Researcher: What surface does this 81-residue minibinder cover on its target, a helix-turn-helix DNA binding domain protein?

The target sequence is MTDEERRMLDLAGERWNYPGNLEQMIRDEFGISLTRFWQIVNRLLDTREALEYSPQVVNRLRRLRTRRTS

The starting binder is SLTSLELYEQRIEKYFSGEERELRKKAVDFLVNEYGEFGAMYIISRYVSDDEEDPEKIKKQINKAYEEAMRLYKEYLKKNQ

Modeller: It covers a mostly helical face, where tryptophans and leucines form a hydrophobic patch bordered by polar and charged side chains. All structures here are computed rather than measured, as is every verdict on whether a replacement strengthens, weakens or maintains binding.

Researcher: The starting binder is our working design, then. What does the replacement Ser4Thr do to it?

Modeller: The modelled interaction gets much weaker. Ser4, in the binder's first helix, hydrogen bonds to target Glu23 and Thr35 and to the backbone of Leu34 and Thr35. Threonine keeps the hydroxyl, yet the variant has no reliable predicted placement. Its extra methyl may crowd this polar network.

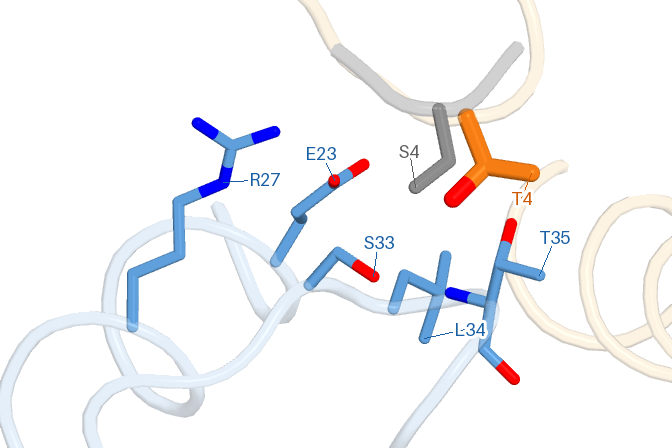
Ser4Thr is overlaid on the earlier pose, with the old side chain gray, the new one orange, and target residues including Glu23, Leu34 and Thr35 blue. Only one of the repeated predictions is pictured each time, with dashes for its possible hydrogen bonds; some don't hold up in repeat predictions, and the text doesn't count them.

Researcher: How about Tyr42Phe, in the third helix?

Modeller: It underperforms the working design in silico. Binder Tyr42 lies against target Trp16, Trp38, Leu45, Leu61 and Leu64, and hydrogen bonds to the Leu61 backbone. Phenylalanine retains that packing and adds target Asn42 and Arg65, but the hydrogen bond goes, as does binder Phe38's contact with target Ala12. The hydroxyl probably helps seat the ring.

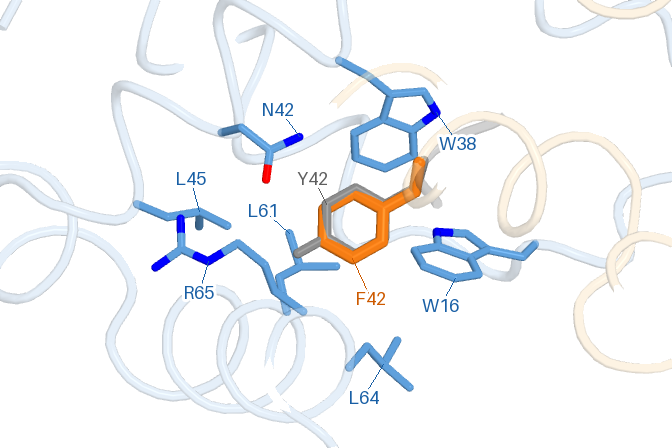
Tyr42Phe is shown among target Trp16, Trp38, Leu45, Leu61 and Leu64.

Researcher: And Tyr42Asp at the same position?

Modeller: This one underperforms by a wide margin in silico. The binder cannot be placed with confidence, so aspartate's contacts are unknown. A short, charged side chain is likely a poor substitute for a ring among the target's tryptophans and leucines, since burying a carboxylate strips away its water.

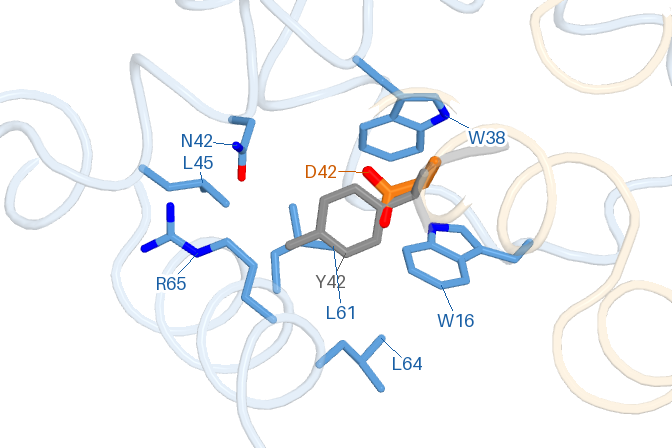
Tyr42Asp is superimposed on the earlier pose beside target Trp16, Trp38 and Leu61.

Researcher: What happens with Phe38Thr, also in the third helix?

Modeller: The modelled interaction gets weaker. Binder Phe38 nestles among target Ala12, Trp16, Leu22, Ile26, Leu34, Phe37 and Trp38, with a backbone hydrogen bond to Trp38. Threonine keeps only the packing against the tryptophans. Binder Ser4 also loses its bonds to target Leu34 and Thr35, suggesting that filling this pocket helps position the first helix.

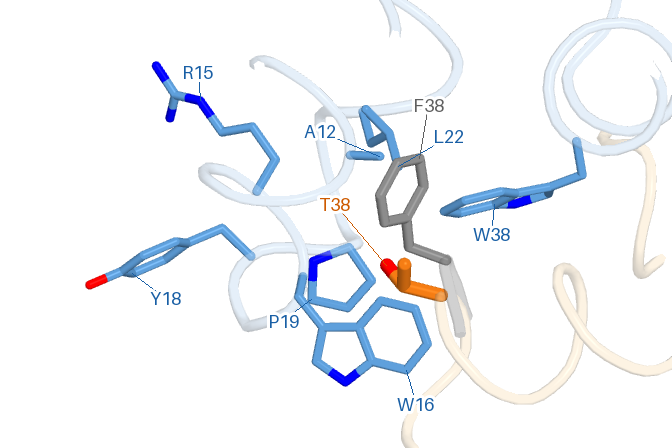
Phe38Thr appears with target Ala12, Trp16, Leu22 and Trp38.

Researcher: How does Thr3Val fare?

Modeller: It greatly underperforms in silico. Thr3, in the loop before the binder's first helix, only grazes target Glu23, and the valine variant yields no dependable complex. So slight a contact does not explain the result, though the hydroxyl may help cap the start of the helix.

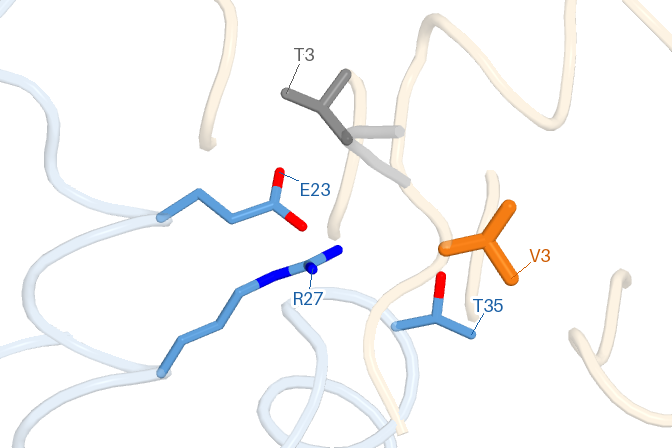
Thr3Val is laid over the earlier pose near target Glu23, Arg27 and Thr35.

Researcher: What does Phe38Asn give?

Modeller: A much weaker modelled interaction. Asparagine preserves the backbone hydrogen bond to target Trp38, but of the ring's packing partners only Leu22 remains. Binder Ser4 also loses its bond to the target Thr35 backbone. A small polar amide presumably leaves this oily pocket poorly filled.

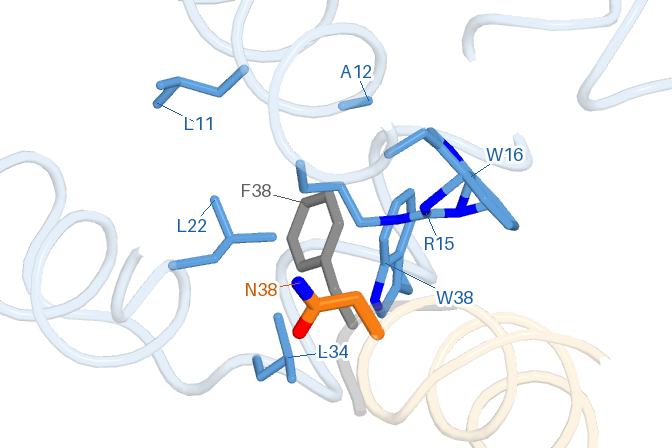
Phe38Asn is shown with target Trp16, Leu22, Leu34 and Trp38.

Researcher: And Met41Glu, a turn further along that helix?

Modeller: In silico, it underperforms badly. Binder Met41 rests against target Leu34, and with glutamate no trustworthy arrangement emerges. The likely cost is putting a negative charge where a flexible, nonpolar side chain covers a leucine.

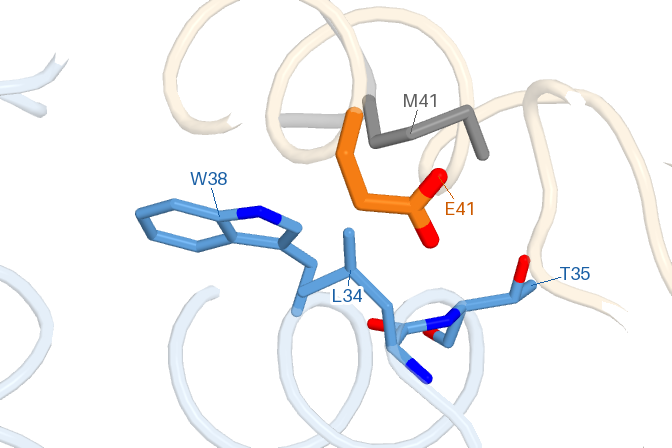
Met41Glu is overlaid on the earlier pose next to target Leu34, Thr35 and Trp38.

Researcher: Back in the first helix, what about Ser4Trp?

Modeller: The modelled interaction weakens sharply. There is no credible placement from which to read new contacts. Tryptophan is bulky and lacks the hydroxyl that serine offers around target Glu23, Leu34 and Thr35. Together with the threonine result, this suggests a site with very little spare room.

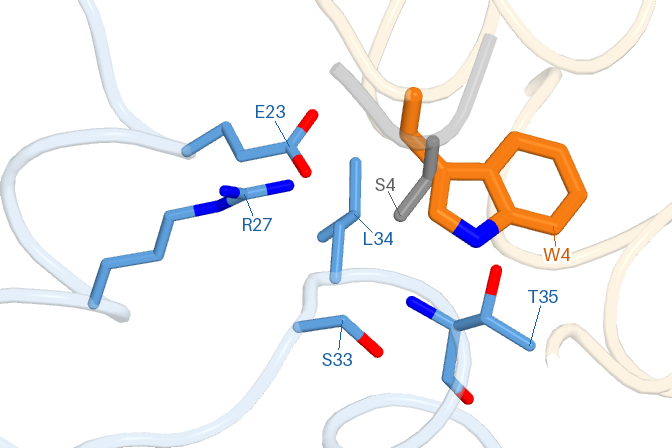
Ser4Trp is set on the earlier pose beside target Glu23, Leu34 and Thr35.

Researcher: What does Glu68Tyr do in the fourth helix?

Modeller: It outperforms the working design in silico and is carried forward. Binder Glu68 hardly reaches target Leu64, whereas tyrosine lies against Arg65 and hydrogen bonds to the backbone of Leu64, Arg65, Thr66 and Arg67. Elsewhere, binder Tyr35 and Ile43 gain packing against target Leu64, and binder Leu72 against target Arg67. The ring seems to deliver its hydroxyl to the end of a target helix, where backbone groups are available, helping the neighbouring surfaces close together.

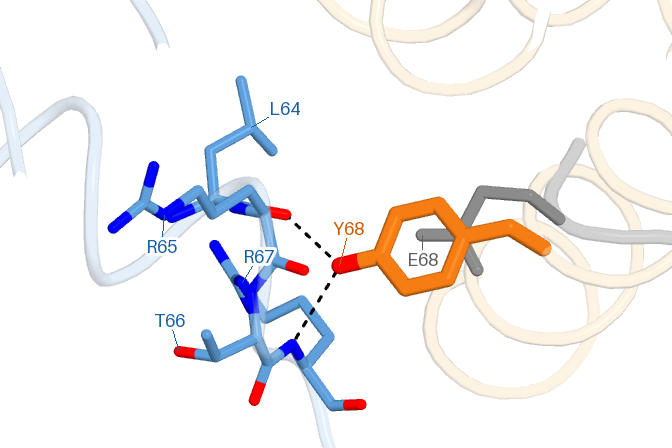
Glu68Tyr is shown with target Leu64, Arg65, Thr66 and Arg67.

Researcher: With Tyr68 in the working design, how does Asp50Asn compare?

Modeller: Its modelled interaction is far weaker. Asp50, in a binder loop, hydrogen bonds to target Ser33 and Thr35 and sits against Thr35. Asparagine has nearly the same shape, but the variant's position on the target is uncertain. Those target hydroxyls may need the charged carboxylate as their acceptor.

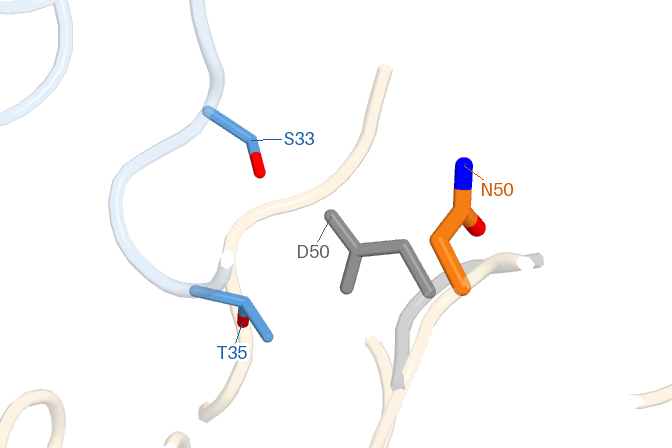
Asp50Asn is superimposed on the earlier pose near target Ser33 and Thr35.

Researcher: What comes of Tyr42Gln?

Modeller: It underperforms heavily in silico, with no reliable complex to inspect. Glutamine can form hydrogen bonds but lacks the flat face that tyrosine presents to the target's tryptophans and leucines. Since phenylalanine costs less than glutamine or aspartate, the ring appears to matter most, with the hydroxyl adding to it.

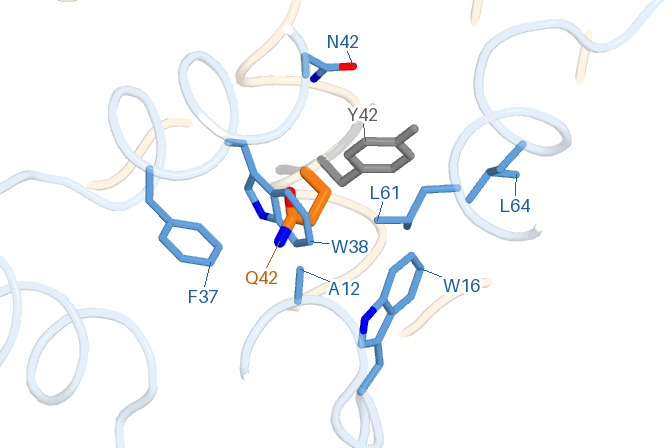
Tyr42Gln is laid over the earlier pose among target Trp16, Trp38, Leu61 and Leu64.

Researcher: And Tyr35Thr, in the binder's second helix?

Modeller: The modelled interaction becomes much weaker. In the working design, Tyr35 touches both target Trp16 and Leu64. The variant cannot be positioned reliably, and threonine is probably too short to span those residues.

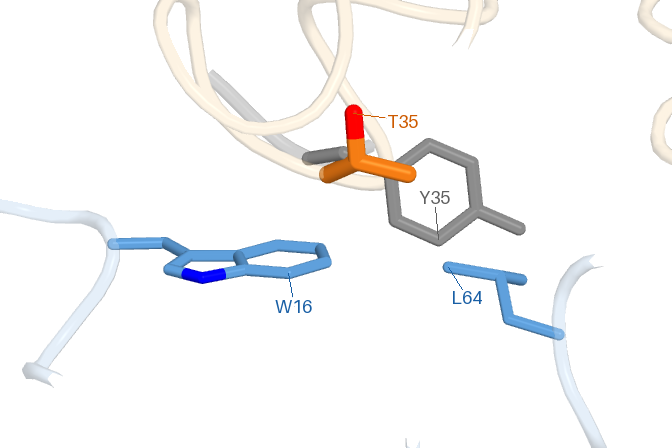
Tyr35Thr is overlaid on the earlier pose with target Trp16 and Leu64.

Researcher: How does the round with Phe38Leu go?

Modeller: Leucine underperforms by a large margin in silico. It keeps the backbone hydrogen bond and contact with target Trp16, Leu22, Leu34 and Trp38, but loses Leu11, Ala12, Ile26 and Phe37, which phenylalanine reaches in the working design. Hydrophobicity alone seems insufficient. The contacts do not explain why the smaller threonine costs less in its round.

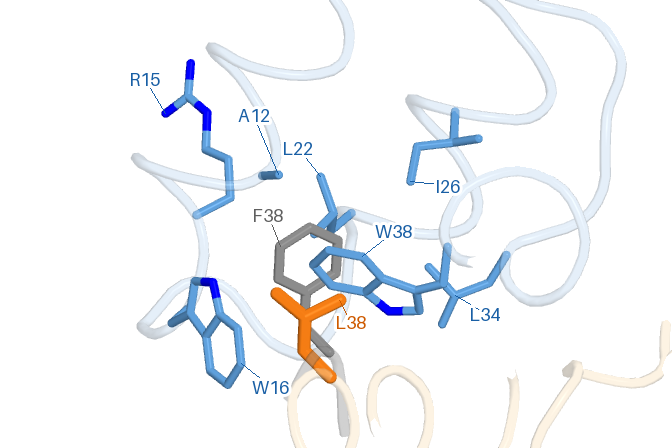
Phe38Leu appears among target Ala12, Trp16, Leu22, Ile26, Leu34 and Trp38.

Researcher: What is the effect of Val48Lys?

Modeller: It makes the modelled interaction far weaker. This binder loop residue hydrogen bonds through its backbone to target Gln39, and the lysine variant has no convincing placement. Lysine could offer the same backbone bond, so the contacts leave the loss unexplained. Perhaps the branched valine helps shape the loop.

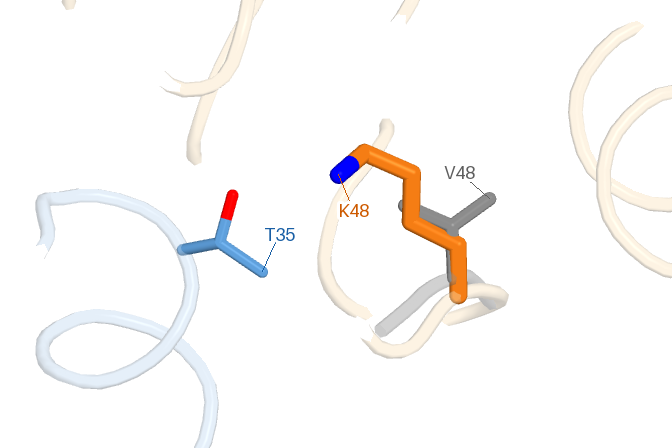
Val48Lys is set on the earlier pose beside target Thr35.

Researcher: What about Phe38Tyr?

Modeller: Tyrosine underperforms in silico. It gains a hydrogen bond to the target Leu22 backbone and keeps the backbone bond to Trp38, but its packing shrinks to Trp16, Leu22 and Leu34. Binder Tyr35 also loses touch with target Trp16. Satisfying the hydroxyl may draw the ring out of the position that phenylalanine occupies.

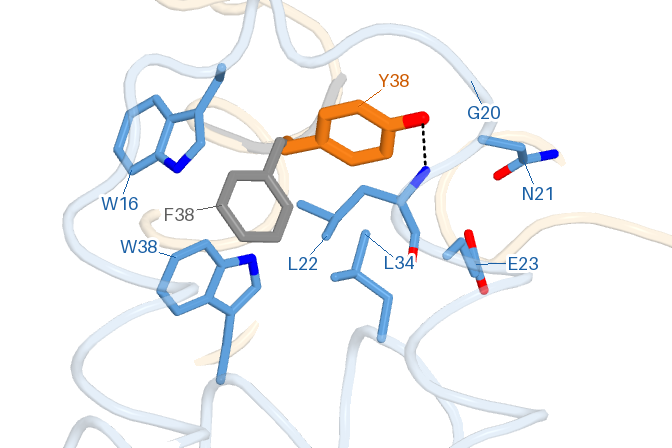
Phe38Tyr is shown with target Trp16, Leu22, Leu34 and Trp38.

Researcher: How does Arg46Lys, in the third helix, turn out?

Modeller: The modelled interaction weakens greatly. Binder Arg46 lies along target Arg65 and hydrogen bonds to its backbone, while lysine gives no dependable pose. Both are positive, so the difference plausibly lies in arginine's reach and its flat, hydrogen-donating guanidinium group.

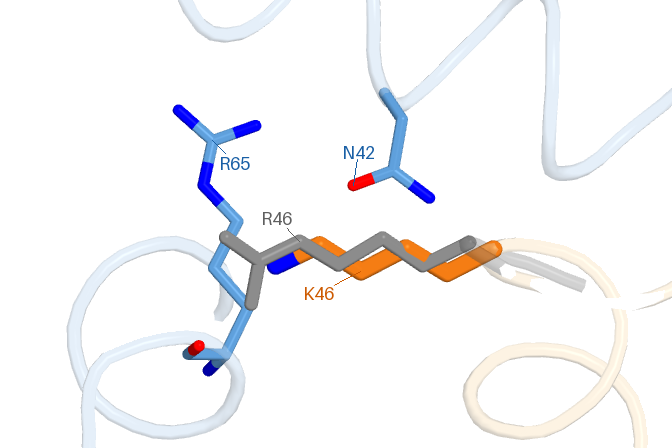
Arg46Lys is superimposed on the earlier pose near target Asn42 and Arg65.

Researcher: And Glu75Tyr, in the fourth helix?

Modeller: It underperforms severely in silico. Binder Glu75 rests against target Arg67 and forms a salt bridge with it. Tyrosine's contacts cannot be read from the uncertain complex, but a neutral ring cannot supply that charge pairing, which is the likely loss.

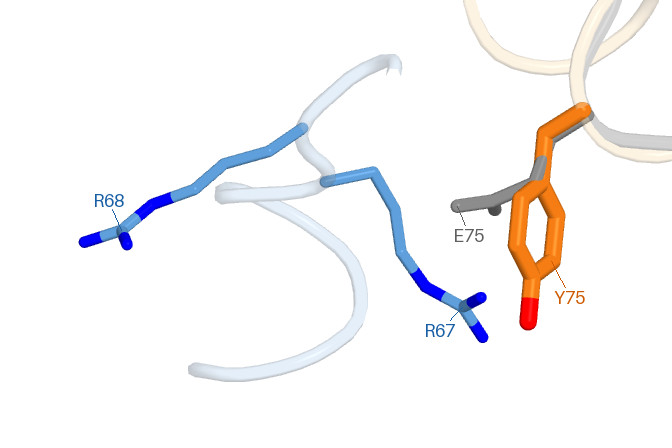
Glu75Tyr is laid over the earlier pose beside target Arg67 and Arg68.

Researcher: What does Asp50Ser do?

Modeller: The modelled interaction gets much weaker, and no well-defined pose is predicted. Serine is shorter than aspartate and may be unable to bridge target Ser33 and Thr35. Like asparagine, it also removes the charge, which supports the idea that the carboxylate itself matters.

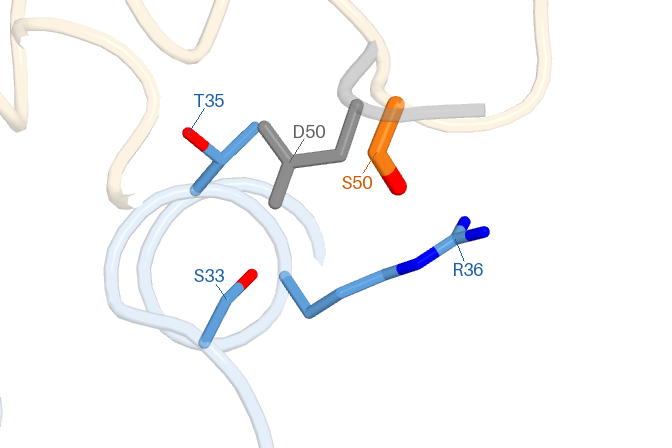
Asp50Ser is overlaid on the earlier pose with target Ser33, Thr35 and Arg36.

Researcher: How about Glu37Asn, in the third helix?

Modeller: The modelled interaction gets stronger, and the replacement joins the working design. Binder Glu37 sits close to target Glu23, putting negative charges together. Asparagine is neutral and merely brushes target Leu34, so the gain probably comes from relieving repulsion.

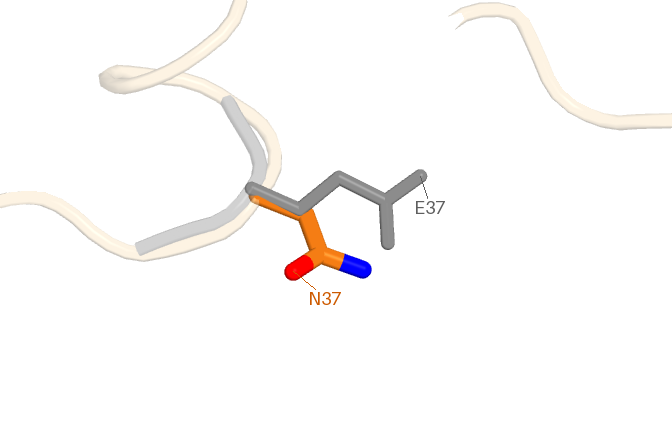
Glu37Asn is shown alone, with no target residue near enough to draw.

Researcher: Which design comes out best overall?

Modeller: The one carrying Glu68Tyr and Glu37Asn. It far outperforms the starting binder in silico, and its interface is predicted with confidence.

Its sequence is SLTSLELYEQRIEKYFSGEERELRKKAVDFLVNEYGNFGAMYIISRYVSDDEEDPEKIKKQINKAYEYAMRLYKEYLKKNQ

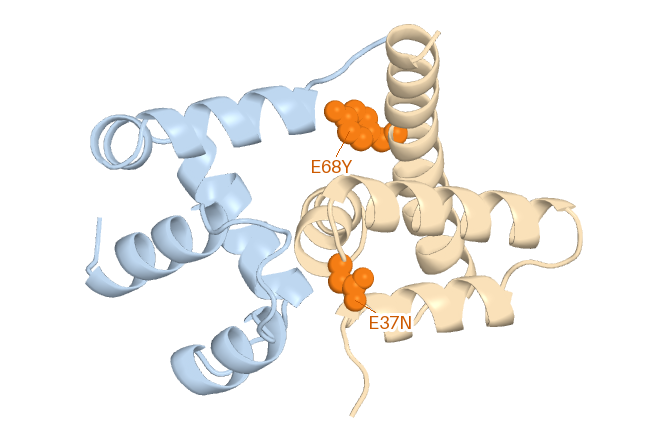
The whole final complex has the target in pale blue and the binder in pale orange, with binder Asn37 and Tyr68 as orange spheres.

Researcher: What does this target want from a binder, then?

Modeller: The predictions favor an aromatic centre over target Trp16 and Trp38. On the binder, that means phenylalanine at 38 to fill the pocket, tyrosine at 42 to pack and bond to the target Leu61 backbone, and tyrosine at 35 to span target Trp16 and Leu64. Nonpolar Met41 covers target Leu34 alongside them.

At one edge, they favor the binder's small Ser4 and charged Asp50 for hydrogen bonds around target Thr35, with binder Thr3 and Val48 retained. At the other, binder Tyr68 and Arg46 engage the backbone around target Arg65, while binder Glu75 pairs with target Arg67. A neutral asparagine at binder position 37 is preferred to an acid near target Glu23.

They disfavor charged or small polar side chains in the hydrophobic centre, extra bulk at binder position 4, and loss of the acids at 50 and 75. Even close substitutes, such as lysine for Arg46 or asparagine for Asp50, carry a large predicted cost.